Exploring a nanobody interface with an archaeal DUF91 protein

The target is an archaeal DUF91 domain-containing protein, possibly a single domain of it: MSIISDVLANRLTLLQSINSTLSFEGDTMDTPIGTRALIRVLDNGELIALEFIEPEGMWSESDVLEEYAETVEEGINTTIIVSENEKDKIREEFGQDSIIKIISYDEIGSSLQYIS

The starting nanobody is: QVQLQESGGGLVQAGGSLRLSCAASGHTYSIKSMGWFRQAPGKEREFVGAIRWITGITSYADSVKDRFTISRDNAKNTVYLEMNNLKPEDTAVYYCAAETSAKYKEFLEEHFDYWGQGTQVTVSS

Backbone model:
């Protein structure tokens, strides 16, 4: 059981509790440097948002950065959930100008997205 | 290293349905898209359809768009091709393919890095 799996479960529970009209689908991927997770947010079958839950160091992998770029290019609201000690570095990397939100594992209970 | 294994091919009557499966193993975390191509005897291999792994966005060749559906089971690293209202011209070897780069917008054959061995679909009249 990884911290990523716990963060995923807790975030899903919150999202489902605050919005009953959207669908929230969790997924995990085991990689050599850690487990990644994501939440797909669907409105009547259409993907409208993605939340990536990343172990330390994962966000800076080139293929992961390409994934983030793809989601933004498709116009998908994107959140990246990381450890508290990585927030500032990621925010610096992505800048002020996008739909990408950066939150920490500790902030998953207070981020109120997708309120209907 | 990604390995792909197709299953579900066979003989079916025109107007019938068939579901193909493609299971991925190995470095499955690297997969960014999975798709289906097909090759009829004497013809070049052609795109059938594909799905972006992270977003679930699908694309289909015009010839199959209203009859074929691609879906995925993320937990099993498996993609499906549901083929409905099959016609004799759908007869081909169907190949599963995986793309490991997210930088390409179009699903072109040369963008797919890994390929399965193929499964035969034969549609009789």
């Amino acid at each position: 059981m990884s911290i990523i799996s716990d963060v995923l479960a807790n975030r899903l529970t919150l999202l489902q509790s605050i919005n009953s009209t959207l669908s929230f689908e969790g997924d995990t991927m085991d990689t050599p440097i850690g487990t990644r997770a994501l939440i797909r947010v669907l409105d009547n079958g259409e993907l409208i948002a993605l939340e990536f839950i990343e172990p330390e160091g994962m966000w800076s992998e080139s293929d992961v950065l390409e994934e983030y770029a793809e989601t933004v290019e498709e116009g998908i609201n994107t959140t990246i959930i990381v450890s508290e000690n990585e927030k500032d570095k990621i925010r610096e990397e992505f800048g002020q100008d996008s739909i990408i939100k950066i939150i920490s594992y500790d902030e998953i209970g207070s981020s109120l997205q997708y309120i209907s | 290293q990604v390995q792909l294994q197709e299953s579900g091919g066979g003989l079916v009557q025109a107007g019938g349905s068939l579901r193909l499966s493609c299971a991925a193993s190995g470095h499955t975390y690297s997969i960014k898209s999975m798709g289906w191509f097909r090759q009829a005897p004497g013809k070049e291999r052609e795109f059938v359809g594909a799905i972006r792994w992270i977003t679930g966005i699908t694309s289909y060749a015009d010839s199959v768009k209203d009859r074929f559906t691609i879906s995925r089971d993320n937990a099993k690293n498996t993609v499906y091709l549901e083929m409905n209202n099959l016609k004799p011209e759908d007869t081909a070897v169907y190949y599963c393919a995986a793309e490991t780069s997210a930088k390409y917008k179009e699903f072109l054959e040369e963008h797919f890095d890994y390929w399965g061995q193929g499964t035969q679909v034969t549609v009789s009249s």

The site on the target combines an acidic helical face, from Asp63 to Glu74, with strands bearing Leu38, Arg40, Leu47 and Phe52, and loop residues Pro32 and Ile76. Numbering runs sequentially along each chain, without an antibody scheme. All structures and binding outcomes here are computed, and none has experimental support. Each variant is compared with the parent sequence, the best design up to that point.

1. Do p.Thr55Val and p.Ser101Ala favour binding or disfavour it? Prediction: they disfavour it. In CDR2, Thr55 rests on target Leu47 and Ile76, whereas valine meets target Leu50 and Phe52 in a shifted pose. CDR3 position 101 loses its faint touch on target Glu66, and binder Lys32 loses its salt bridge to target Glu67. Either mutation could be responsible.

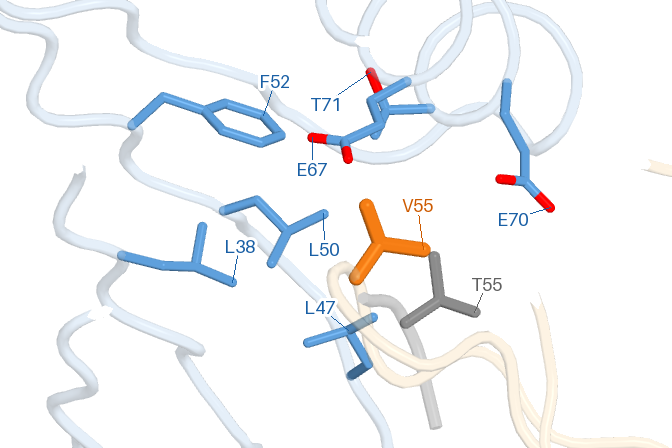
Close-up of p.Thr55Val near target Leu47, Leu50 and Phe52, with the old side chain grey, the new one orange and target residues blue. These views use one predicted model apiece and draw its polar contacts as dashes; some don't hold up in repeat predictions, and the text doesn't count them.

2. What do p.Arg52Lys and p.Thr55Glu do to affinity? Prediction: they reduce it sharply. In the parent, CDR2's Arg52 forms a salt bridge with target Glu70. The variant cannot be placed reliably, so its contacts are unknown, though a glutamate probably sits poorly between hydrophobic residues and an acidic helix.

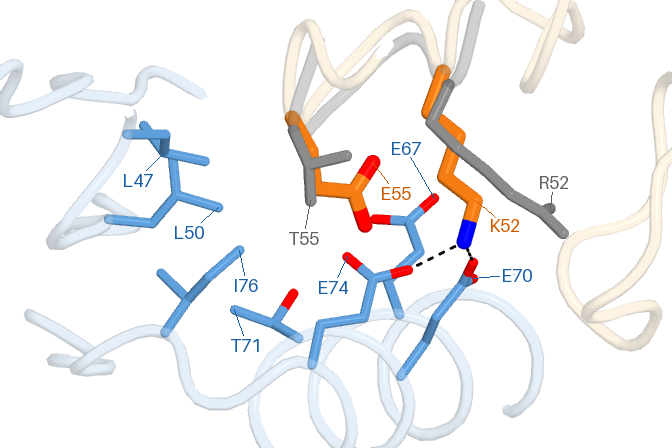
p.Arg52Lys and p.Thr55Glu with target Leu47, Glu70 and Ile76.

3. How is the favourability of binding affected by p.Ser30Arg and p.Gly56Leu? Prediction: it goes up. CDR1 position 30 has no lasting contact before or after. In CDR2, Leu56 lies against target Arg40, which glycine does not reach. Covering the arginine's hydrocarbon stem may help, although neither mutation is tested alone. Both enter the parent sequence.

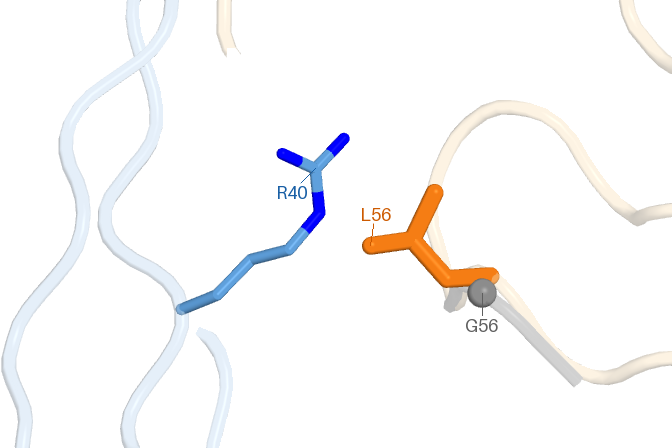
p.Gly56Leu beside target Arg40.

4. Does the variant with p.Lys32Asn and p.Lys105Gly bind less or more avidly than the parent? Prediction: far less avidly. CDR1's Lys32 pairs with target Asp63 and Glu67, and CDR3's Lys105 with target Glu73. Asparagine holds no contact, glycine only grazes target Glu70, and the pose moves. Removing two positive charges from an acidic interface is the likely cost.

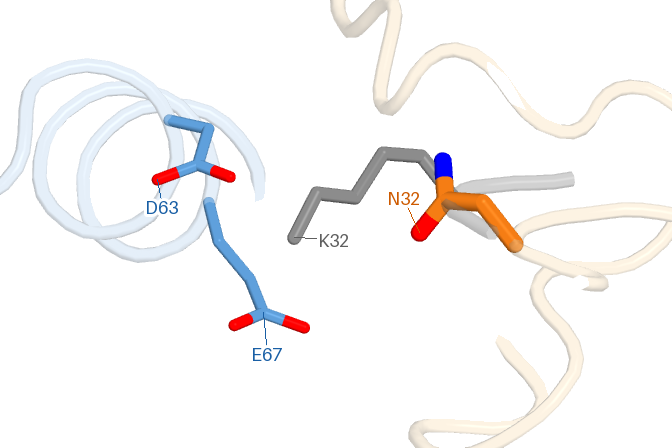
p.Lys32Asn with target Asp63 and Glu67.

5. Do p.Ile54Leu and p.Ile57Val, both in CDR2, help or hinder binding? Prediction: they hinder it. Leu54 keeps the backbone hydrogen bond to target Arg40 and the packing on target Phe52 and Glu67, but gives up target Met29 and Leu38. The shorter Val57 hardly reaches target Glu74, where isoleucine packs. Looser packing at either position could explain this, and the parent stays.

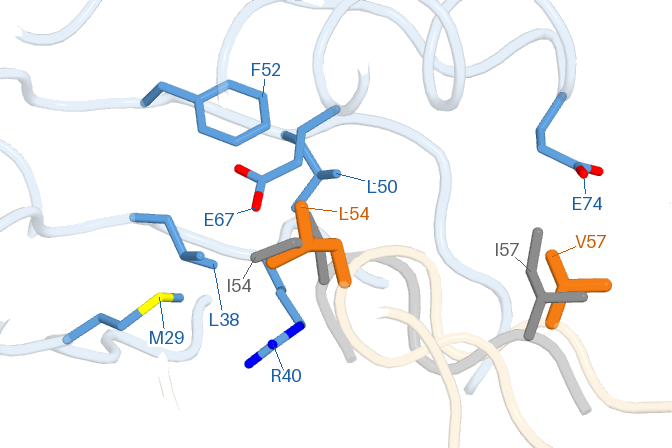
p.Ile54Leu and p.Ile57Val with target Met29, Leu38, Phe52 and Glu74.

6. What does p.Ile57Lys do to affinity? Prediction: it leaves it about the same. Packing against target Glu74 gives way to a salt bridge with the same residue. An exposed ion pair competes with water, so it may be worth no more than the contact it replaces. The parent keeps isoleucine.

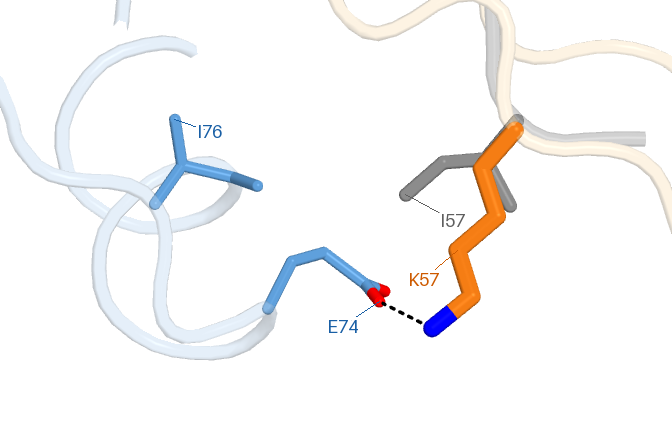
p.Ile57Lys with target Glu74 and Ile76.

7. How does the favourability of binding respond to p.Ser101Thr and p.Ala102Val? Prediction: it goes down. In the parent's CDR3, Ser101 brushes target Glu66, while Ala102 packs against it and adds a backbone hydrogen bond. Neither replacement keeps a stable contact. Two branched side chains may be too bulky this close to the helix.

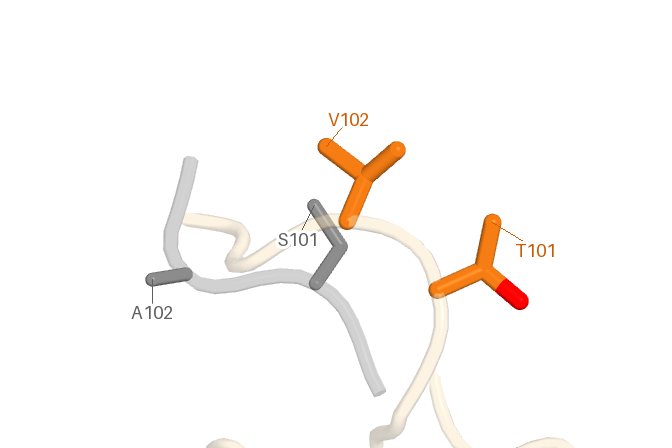
p.Ser101Thr and p.Ala102Val, with the old binder laid onto the new pose and no target residue near enough to draw.

8. Does the p.Arg52Tyr variant bind less or more avidly? Prediction: less avidly. Arginine packs against target Glu70 and pairs with its charge, while neutral tyrosine merely skims target Glu74. Binder Lys32 also loses its salt bridge to target Asp63. Arg52 appears to help anchor the nanobody on the helix, and it is retained.

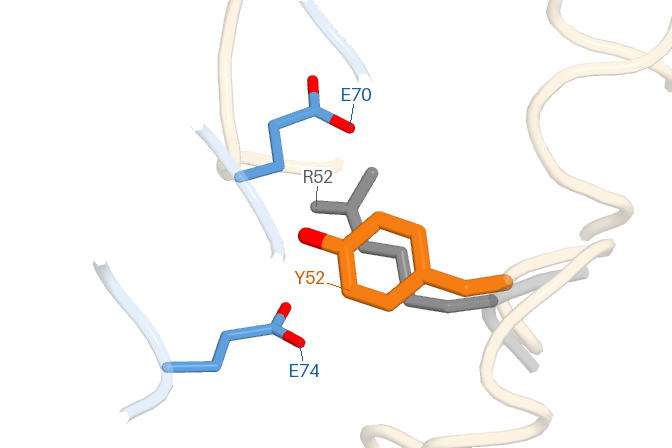
p.Arg52Tyr with target Glu70 and Glu74.

9. Do p.Lys32Asp and p.Ser101Arg favour binding or disfavour it? Prediction: they strongly disfavour it. The salt bridges to target Asp63 and Glu67 vanish, and Arg101 finds no partner where serine grazes target Glu66. The pose shifts, taking binder Tyr29 off target Thr31 and Pro32. Repulsion between Asp32 and the acidic helix plausibly contributes.

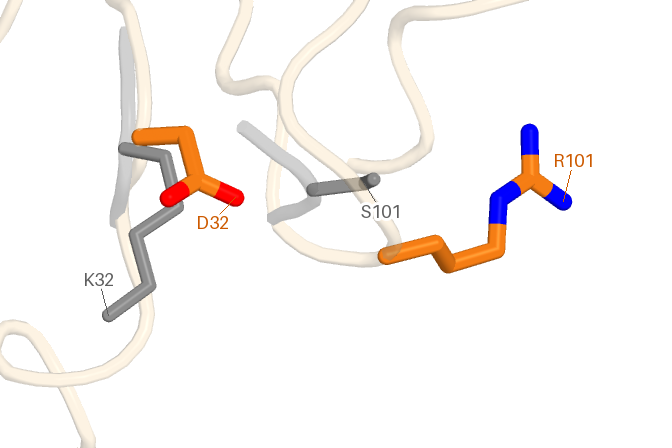
p.Lys32Asp and p.Ser101Arg, with the old binder overlaid on the new pose and no target residue close enough to show.

10. What happens to affinity with p.Thr55Asn? Prediction: it falls. Asparagine makes hydrogen bonds to target Glu70 and Thr71 but abandons threonine's packing on target Leu47 and Ile76. Binder Ala102 also loses its backbone bond to target Glu66. The new polar contacts apparently do not repay these losses.

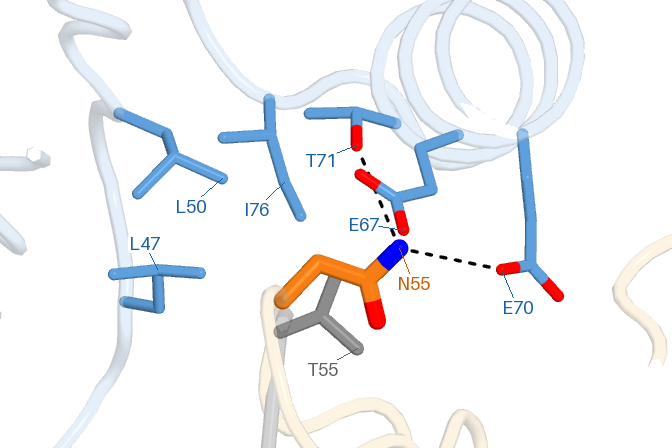
p.Thr55Asn among target Leu47, Glu70, Thr71 and Ile76.

11. How is the favourability of binding affected by p.Thr55Ile? Prediction: it goes up. Isoleucine leaves target Leu47 but keeps target Ile76 and adds packing on target Glu70 and Glu74. It branches at the same carbon as threonine and is longer and nonpolar, which probably lets it span helix and loop. Ile55 joins the parent sequence.

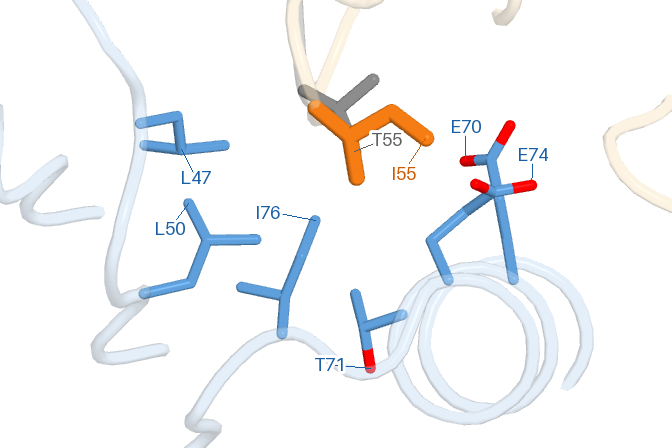
p.Thr55Ile among target Glu70, Glu74 and Ile76.

12. Does the variant with p.Trp53Lys and p.Ile57Met bind less or more avidly? Prediction: more avidly. CDR2 position 53 keeps its backbone hydrogen bond to target Arg40, Met57 touches target Glu74 more lightly than isoleucine, and binder framework Arg72 gains a salt bridge to target Glu25. The mutated residues' own contacts do not explain the gain. Both mutations are carried forward.

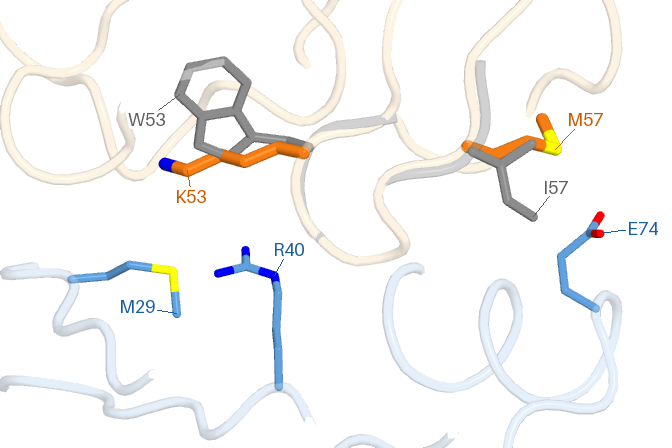
p.Trp53Lys and p.Ile57Met with target Met29, Arg40 and Glu74.

13. Are p.Ile55Leu and p.Ala102Val good or bad for binding? Prediction: bad. Leu55 picks up target Leu47 and Thr71 but lets go of target Ile76. Val102 still packs on target Glu66 and Glu70, without alanine's backbone bond to the former. Either loss could matter, and the parent stands.

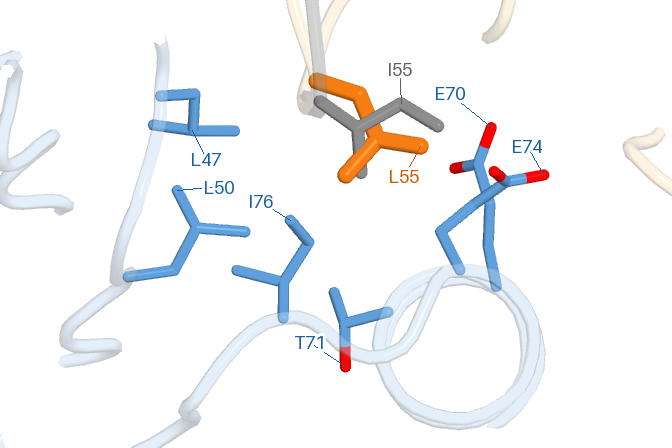
p.Ile55Leu among target Leu47, Thr71 and Ile76.

14. What do p.Arg52Asp and p.Met57Thr do to affinity? Prediction: they reduce it greatly. The salt bridge to target Glu70 becomes a meeting of two negative charges, position 57 loses its light touch on target Glu74, and the nanobody shifts. Charge reversal is the likelier culprit, since losing Arg52 alone is already unfavourable in the tyrosine variant.

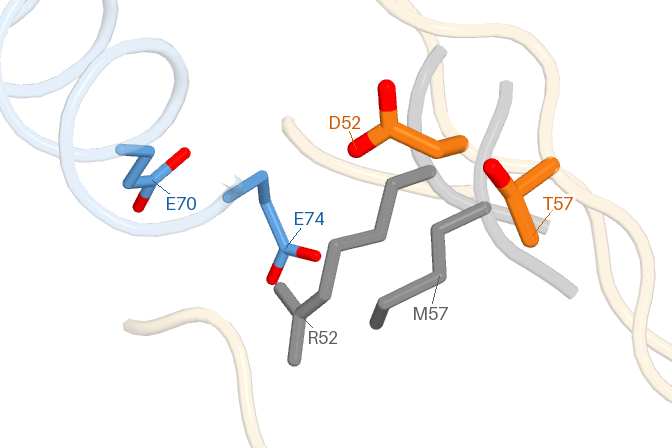
p.Arg52Asp and p.Met57Thr with target Glu70 and Glu74.

15. How does the favourability of binding change with p.Tyr29Ala and p.Ser101Arg? Prediction: it drops steeply. CDR1's Tyr29 covers target Asp30, Thr31 and Pro32, while alanine only brushes target Asp63 and Glu67. Arg101 forfeits the hydrogen bond that serine now makes to target Glu66 and again finds no partner. Both the lost ring and the lost bond may count.

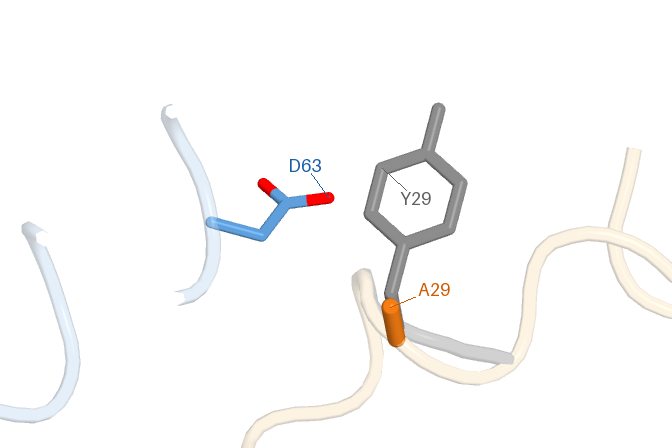
p.Tyr29Ala with target Asp63, the old binder laid onto the new pose.

16. Does the variant with p.Tyr29Ile and p.Ile54Leu bind less or more avidly? Prediction: much less avidly. In a shifted pose, Ile29 keeps target Thr31 and reaches target Val64 but misses target Asp30 and Pro32. Leu54 again loses target Leu38. Shape seems to matter beyond hydrophobicity, though the two effects cannot be separated.

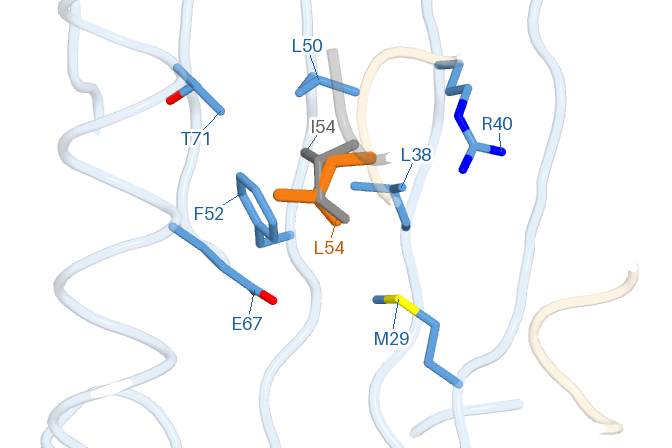
p.Ile54Leu with target Leu38, Arg40, Phe52 and Glu67.

The best design overall is variant 12, which carries p.Ser30Arg, p.Trp53Lys, p.Thr55Ile, p.Gly56Leu and p.Ile57Met. Its interface is modelled with confidence, and it is predicted to bind far better than the starting nanobody: QVQLQESGGGLVQAGGSLRLSCAASGHTYRIKSMGWFRQAPGKEREFVGAIRKIILMTSYADSVKDRFTISRDNAKNTVYLEMNNLKPEDTAVYYCAAETSAKYKEFLEEHFDYWGQGTQVTVSS

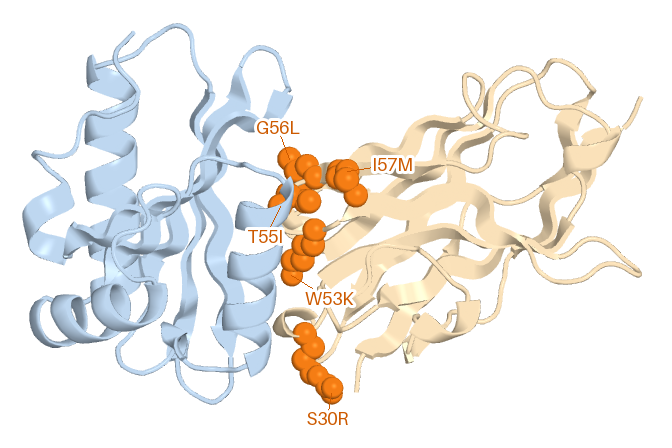
The whole final complex, with the target pale blue, the binder pale orange and side chains that differ from the start as orange spheres.

So what does this target want? The predictions favour positive charges aimed at its acidic helix: binder Lys32 at target Asp63 and Glu67, Arg52 at target Glu70 and, less well tested, Lys105 at target Glu73. Small residues at binder positions 101 and 102 let CDR3 hydrogen-bond to target Glu66.

They also favour closely fitted packing: binder Tyr29 over target Asp30 to Pro32, Ile54 on target Leu38 and Phe52, Ile55 reaching target Ile76, and probably Leu56 on target Arg40. Binder positions 53 and 54 grip that arginine through their backbones, and position 53 accepts tryptophan or lysine. Position 57 tolerates isoleucine, lysine or methionine.

The computed results argue against acidic residues at binder positions 32, 52 and 55, asparagine at 55, bulk at 101 and 102, and treating leucine as interchangeable with isoleucine. Most of these warnings come from paired mutations, so the firmest lessons are to keep arginine at 52 and to choose isoleucine at 55.